# Side-chain chemistry of a minibinder against a Campylobacterales monooxygenase

A protein surface that mixes exposed hydrophobic groups with acidic and basic side chains poses a double problem: a partner must cover the former without stranding the charges of the latter away from water. The antibiotic biosynthesis monooxygenase from Campylobacterales presented such a site to a 68-residue helical minibinder. All structures and outcomes described here were computed, and none was checked by experiment.

Target sequence: MNNIVVIANLTIKEEFLTLVYEALVRLHKMTNENDKGCISYKLHKDISRENSYTFIEIWENEEALKLHTQKEHFQEFTHFIDGKIVDMSVEKLEEIAL

Starting binder sequence: DLEKLFKEFKKEVEDFIKYYKKNKDKPEMKKKMFKFMNELVDEYLELVKNPDYKEEVEELFKQMFDLL

Folding the sequences together gives this model.
């Protein structure tokens, strides 16, 4: 059984920094409270890039991650941040069970 | 007039928060709050440029997010 690790980076347009930050905090809360199969969901400030935040996530399997992206709070988040970010990247990694 | 804009912004937010709390159990309320917040973005951007209003405007939006 291999966990899925997700690293999601966002760089926010400066004028929207505080506003998008609050949306990130809500997404963090809703995910931890509601999304089955979420092992860890943690928000980080990127110390090397201005206006940048990173979610580091651990999911039981790819199905749990897929269901997360279909949740209302995830879709509310993506809709709200549209037009307010400079750049976004997502890396998906399969944990090697050693 | 920025002061007038701020007073109107604050009243609208406080009124919507009261409306939201009264109707929180209705399924459409979260969508309505996000719509309301998006409609206020231009006023938000204008107000946060001024240090006199920045902190309170940011706090009002934080209150709305905290209710969601």
């Amino acid at each position: 059984m291999n966990n899925i690790v997700v690293i999601a980076n966002l760089t926010i347009k400066e004028e929207f920094l505080t506003l998008v930050y609050e949306a990130l905090v809500r997404l963090h809360k809703m995910t931890n409270e509601n999304d089955k199969g979420c092992i860890s969901y943690k928000l980080h400030k990127d110390i090397s890039r201005e206006n940048s935040y990173t979610f580091i996530e651990i999911w039981e399997n790819e199905e749990a991650l897929k269901l997360h992206t279909q949740k209302e709070h995830f879709q509310e988040f993506t809709h709200f941040i549209d037009g307010k970010i400079v750049d976004m990247s997502v890396e998906k990694l399969e944990e090697i069970a050693l | 007039d920025l002061e007038k804009l701020f007073k109107e912004f604050k009243k609208e937010v406080e009124d919507f928060i009261k409306y939201y709390k009264k109707n929180k159990d209705k399924p459409e309320m979260k969508k309505k709050m996000f719509k309301f917040m998006n409609e206020l973005v231009d006023e938000y951007l204008e107000l946060v440029k001024n240090p006199d209003y920045k902190e309170e405007v940011e706090e009002l939006f934080k209150q709305m997010f905290d209710l969601l």

The binder's second and third helices lay across target Phe16, Leu19, Ala23 and Phe80, among charged target residues that included Glu15, Glu22, Arg26 and Glu76. Each variant carried a mutation in the binder and was compared with the parent sequence, meaning the best design up to that point.

## p.Tyr44Thr

Binder Tyr44, in helix 2, rested against target Leu19 and was replaced by threonine. The variant was predicted to bind more tightly and became the parent sequence. Thr44 touched both Thr18 and Leu19 of the target. Binder Val41 also reached target Leu19 and binder Lys30 gained a salt bridge to target Glu76, although binder Glu58 lost its hydrogen bond to target Thr18. Removing the bulky ring may have let the helices settle more favorably.

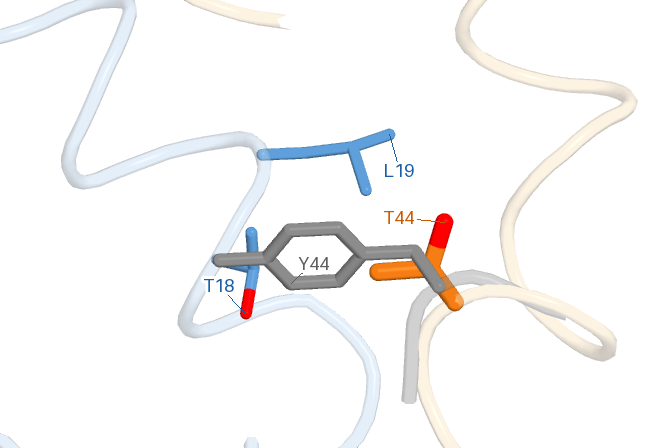
The p.Tyr44Thr site beside target Thr18 and Leu19, with the old binder laid onto the new pose (old side chain gray, new orange, target residues blue). Throughout, dashed lines are the polar contacts of just the one model drawn; the text counts only contacts that most of the models share.

## p.Met37Ala

Alanine replaced binder Met37, which leaned from helix 2 onto target Phe80. This variant came out behind in the prediction. Ala37 only grazed target Leu19, suggesting that a methyl group was too short to cover the aromatic ring as methionine had.

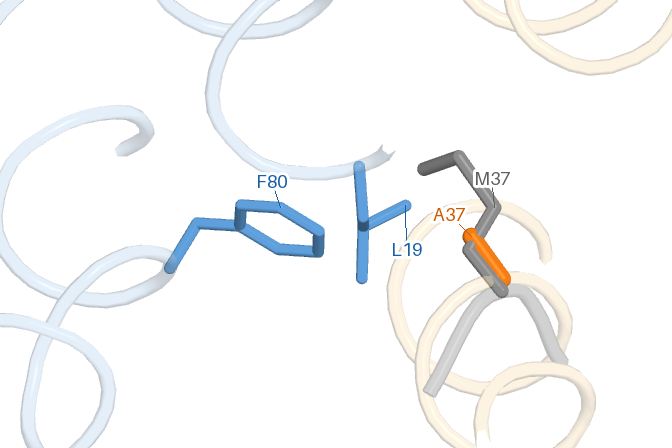
The p.Met37Ala site with target Leu19 and Phe80.

## p.Phe65Tyr

Binder Phe65, in helix 3, contacted target Glu22, Ala23, Arg26 and Phe80, and its backbone hydrogen-bonded to that arginine. Its mutation to tyrosine underperformed severely in silico. The binder could no longer be placed reliably, perhaps because the added hydroxyl found neither room nor a polar partner.

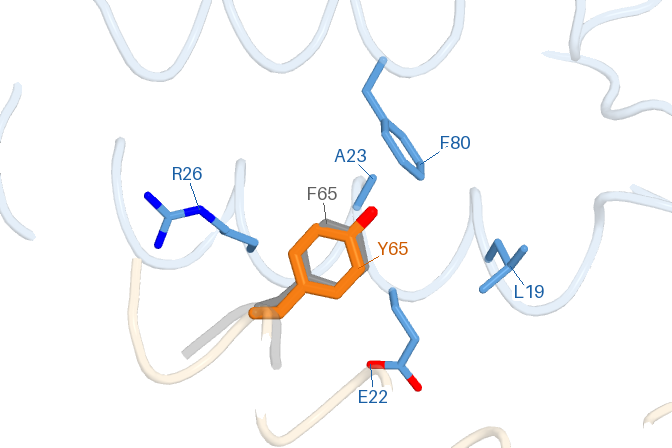
The p.Phe65Tyr site among target Leu19, Glu22, Ala23, Arg26 and Phe80.

## p.Asn38Phe

Phenylalanine was substituted for binder Asn38, a helix 2 residue hydrogen-bonded to target Lys84. The variant was predicted to bind far more weakly, and its position on the target was uncertain. A phenyl ring cannot replace the amide as an acceptor, and its bulk may have added to the cost.

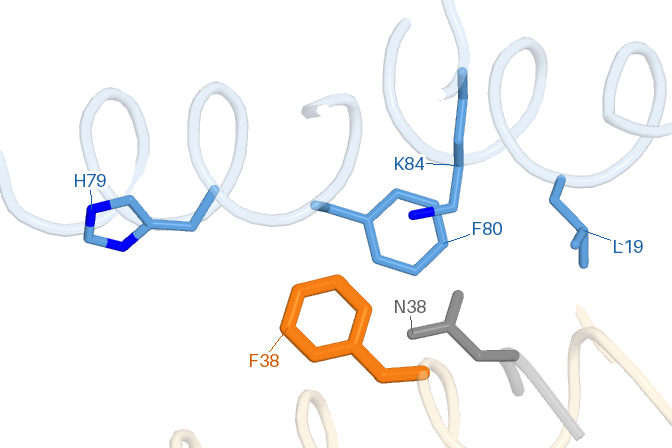
The p.Asn38Phe mutation near target Leu19, His79, Phe80 and Lys84.

## p.Phe34Glu

Binder Phe34, which lay in helix 2 against target Glu76 and Phe80, became glutamate. The prediction put this variant far behind. Glu34 lost the aromatic contact and set its negative charge beside target Glu76, whose salt bridge with binder Lys30 disappeared. Repulsion probably compounded the loss of hydrophobic burial.

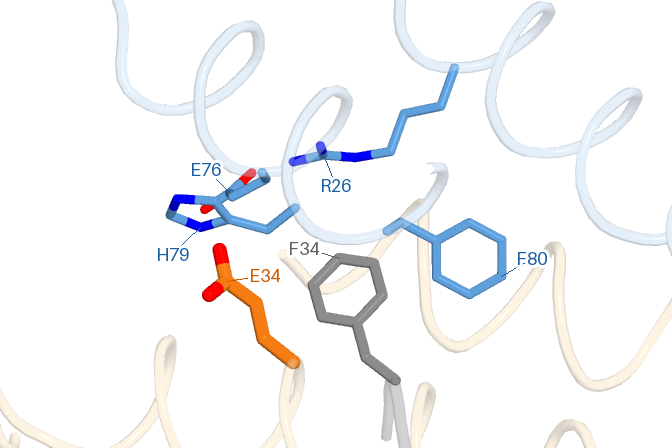
The p.Phe34Glu mutation with target Arg26, Glu76, His79 and Phe80.

## p.Lys30Met

Binder Lys30, in helix 2, formed salt bridges with target Glu72 and Glu76 while lying near the like charge of target Arg26. With methionine in its place, the binder greatly underperformed in silico. Met30 still touched these residues, which suggested that nonpolar contact could not compensate for the lost ion pairs.

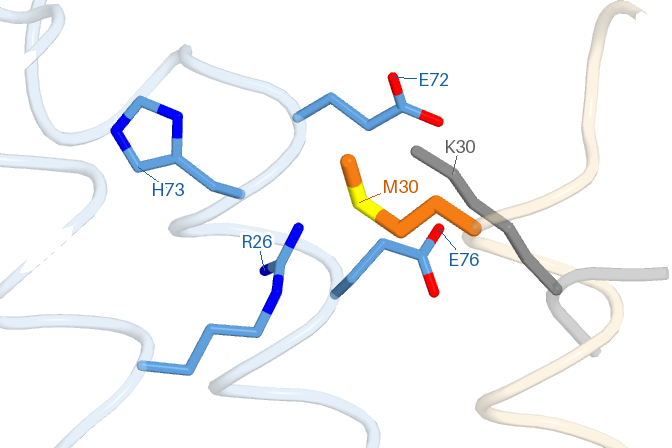
The p.Lys30Met site with target Arg26, Glu72, His73 and Glu76.

## p.Lys30Asn

The same binder lysine, partner to target Glu72 and Glu76, was next changed to asparagine. Predicted binding was much weaker. Asn30 scarcely reached target Glu76, and apparently lacked both the length and the charge to engage the acidic pair.

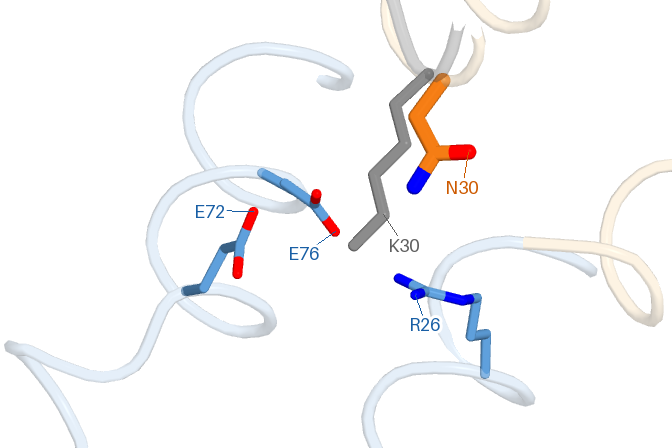
The p.Lys30Asn site beside target Arg26, Glu72 and Glu76.

## p.Asn38His

Histidine took the place of binder Asn38, the hydrogen-bond partner of target Lys84. The variant came out far behind in the prediction. His38 rested against target Phe16 and Lys84 without that bond. Together with the phenylalanine result, this suggested that a compact amide suited the position better than a ring, even a polar one.

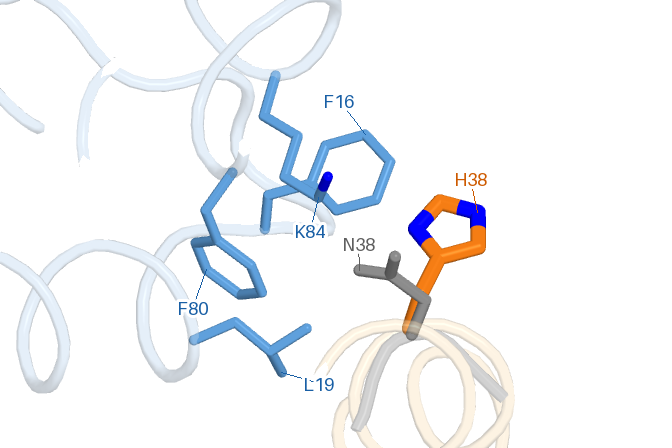
The p.Asn38His mutation among target Phe16, Leu19, Phe80 and Lys84.

## p.Lys30Gln

Binder Lys30, which bridged target Glu72 and Glu76, was mutated to glutamine. In silico, the variant underperformed by a wide margin. Gln30 hydrogen-bonded to target Arg26 and the binder shifted, taking its Thr44 away from target Thr18 and Leu19. A neutral hydrogen bond seemed a poor exchange for the salt bridges.

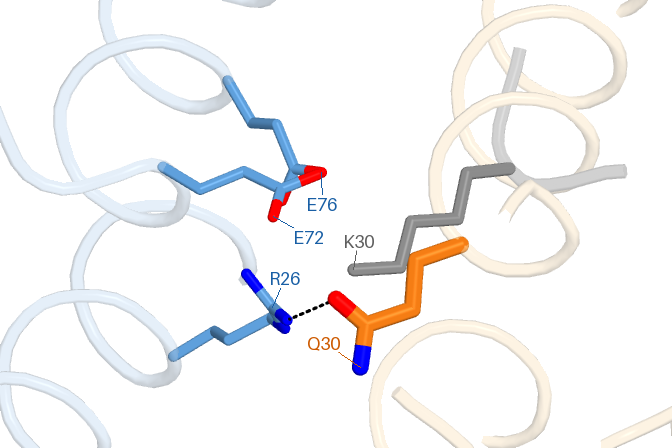
The p.Lys30Gln mutation with target Arg26, Glu72 and Glu76.

## p.Glu58Asp

Binder Glu58, in helix 3, only brushed target Thr18 and Glu22 and was shortened to aspartate. The variant was predicted to bind much more weakly. Asp58 gained a hydrogen bond to target Thr18, but binder Thr44 lost target Leu19 and binder Phe61 lost target Glu22. The new bond may have cost neighboring contacts, though these changes did not clearly explain so large an effect.

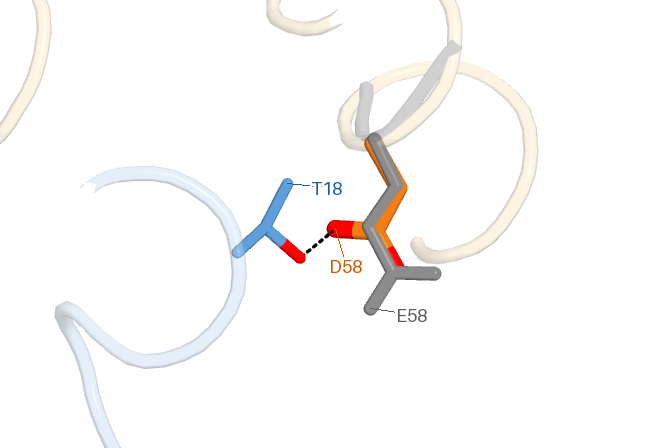
The p.Glu58Asp site beside target Thr18, with the old binder laid onto the new pose.

## p.Phe61Trp

Tryptophan replaced binder Phe61, which extended from helix 3 over target Thr18, Leu19 and Glu22. This variant fell far behind in the prediction. Trp61 kept target Leu19 but exchanged its other partners for target Phe80, and binder Asn38 lost its hydrogen bond to target Lys84. The larger indole probably could not occupy the same niche.

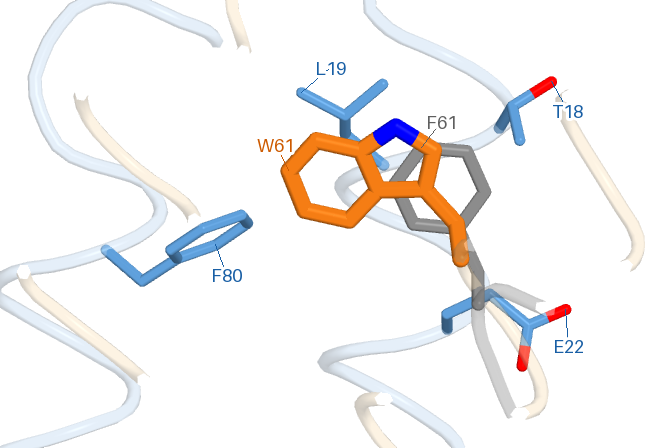
The p.Phe61Trp site with target Thr18, Leu19, Glu22 and Phe80.

## p.Val41Leu

Binder Val41, nestled in helix 2 against target Phe16 and Leu19, became leucine. Far weaker binding was predicted, and no dependable arrangement of the complex emerged. Since both residues are hydrophobic, leucine's greater length or different branching was the likely difficulty.

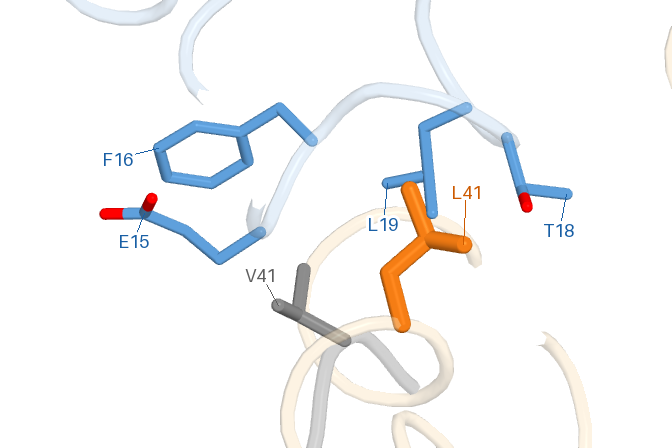
The p.Val41Leu variant laid onto the earlier design's pose, near target Glu15, Phe16, Thr18 and Leu19.

## p.Lys30Leu

Leucine was introduced in place of binder Lys30, the counterion to target Glu72 and Glu76. The variant underperformed heavily in silico. Leu30 touched target Arg26, Glu72 and Glu76, as methionine had. Every neutral replacement had removed the like charge near the arginine yet fared much worse, implying that attraction to the glutamates outweighed that repulsion.

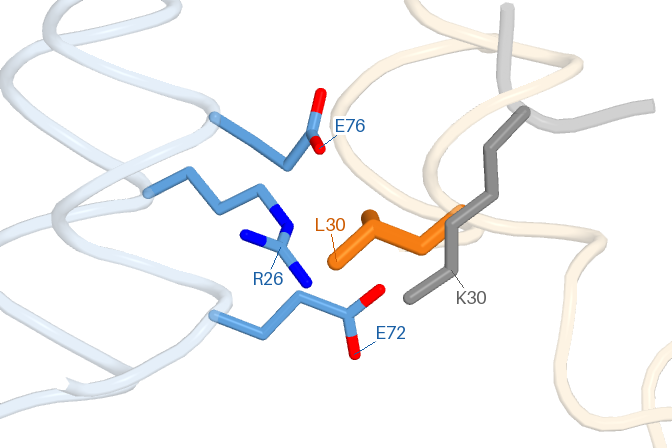
The p.Lys30Leu site among target Arg26, Glu72 and Glu76.

## p.Leu45Arg

Binder Leu45, in helix 2, lay against target Glu15 and was changed to arginine. The variant came out behind in the prediction. Despite their opposite charges, Arg45 made only glancing contact with that glutamate, while binder Val41 and Thr44 lost touch with target Leu19. This loosening nearby may have accounted for the decline.

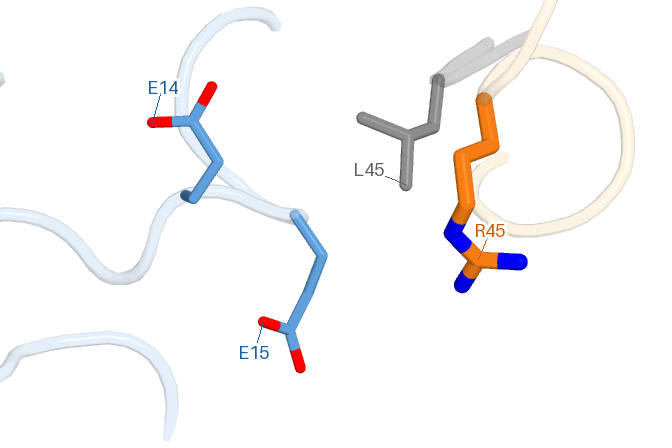
The p.Leu45Arg mutation beside target Glu14 and Glu15.

## p.Lys62Leu

Binder Lys62, in helix 3, had only marginal contact with target Glu22. Its leucine variant was predicted to bind far more weakly and could not be positioned with confidence. So slight a contact did not explain the result, although the lysine may have offset repulsion between target Glu22 and nearby binder acids.

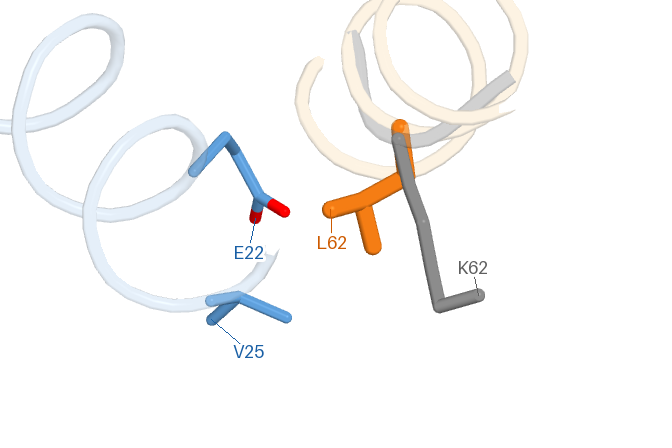
The p.Lys62Leu variant laid onto the earlier design's pose, with target Glu22 and Val25.

## p.Phe34Arg

Arginine replaced binder Phe34, whose ring met target Glu76 and Phe80. The variant strongly underperformed in silico, leaving the binding mode unresolved. Because both charges had fared poorly here, loss of the hydrophobic ring was the simplest shared explanation.

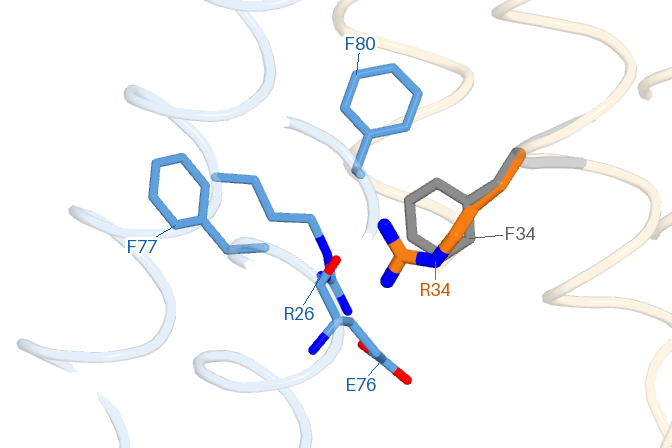
The p.Phe34Arg variant laid onto the earlier design's pose, with target Arg26, Glu76, Phe77 and Phe80.

## p.Leu2Ile

Binder Leu2, in helix 1, had no persistent contact with the target and was mutated to isoleucine. The variant came out ahead in the prediction and became the parent sequence, retaining Thr44. Ile2 likewise had no lasting target partner, so contacts did not explain the gain; an effect on the binder's own fold was one possibility.

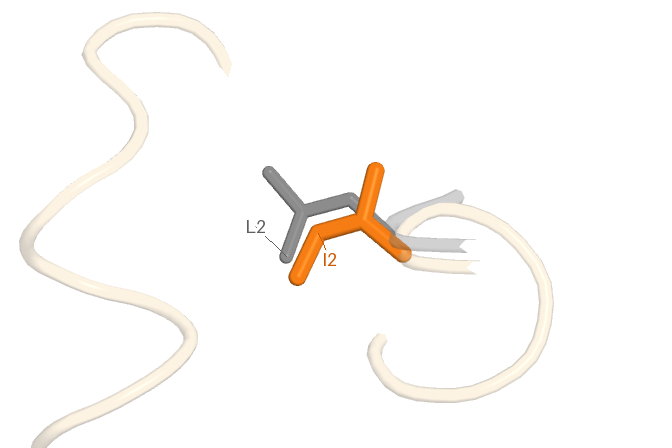
The p.Leu2Ile site, with no target residue close enough to be drawn.

## p.Leu45Lys

In this new parent sequence, binder Leu45 still rested on target Glu15 and was replaced by lysine. Predicted binding was essentially unchanged, and the mutation was not carried forward. Lys45 preserved the contact, perhaps through its methylene chain. Arginine's earlier deficit therefore seemed to reflect its shape more than its charge.

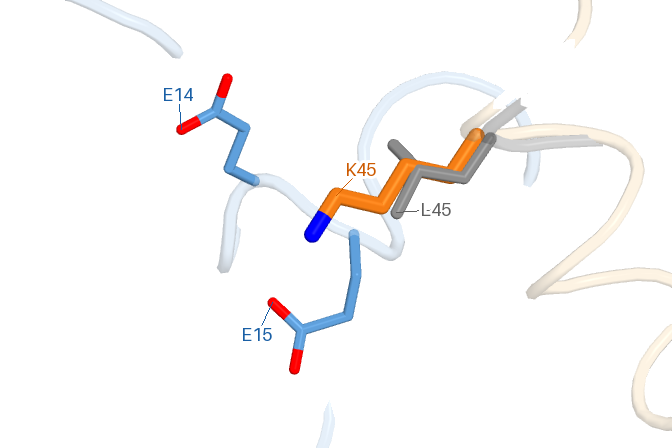
The p.Leu45Lys mutation near target Glu14 and Glu15.

## The design carrying p.Leu2Ile and p.Tyr44Thr

The best design combined p.Tyr44Thr with p.Leu2Ile. It was predicted to bind far more tightly than the starting binder, and its interface was modelled with confidence.

Final binder sequence: DIEKLFKEFKKEVEDFIKYYKKNKDKPEMKKKMFKFMNELVDETLELVKNPDYKEEVEELFKQMFDLL

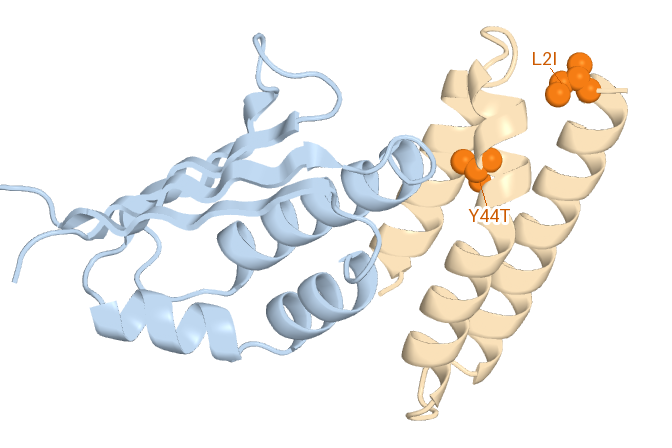
The whole final complex, with the target pale blue, the binder pale orange and the side chains changed by p.Leu2Ile and p.Tyr44Thr as orange spheres.

The predictions favored a closely fitted hydrophobic center. Binder Phe34, Met37 and Phe65 covered target Phe80, while binder Val41, Thr44 and Phe61 gathered around target Leu19. The preferred binder side chains were plain phenyl rings at positions 34, 61 and 65, a long nonpolar chain at 37, and small β-branched residues at 41 and 44.

Around that center, the predictions favored specific polar partners: binder Lys30 for target Glu72 and Glu76, and binder Asn38 for target Lys84. The backbone of binder Leu68 also hydrogen-bonded to target Arg26, although that position was never varied. Binder Glu58 and Lys62 were best retained despite their sparse contacts, whereas position 45 accepted leucine or lysine more readily than arginine. The binder changes to avoid, on this computed evidence, were enlarging the central residues, truncating Met37, charging position 34, placing a ring at 38 and neutralizing Lys30 or Lys62.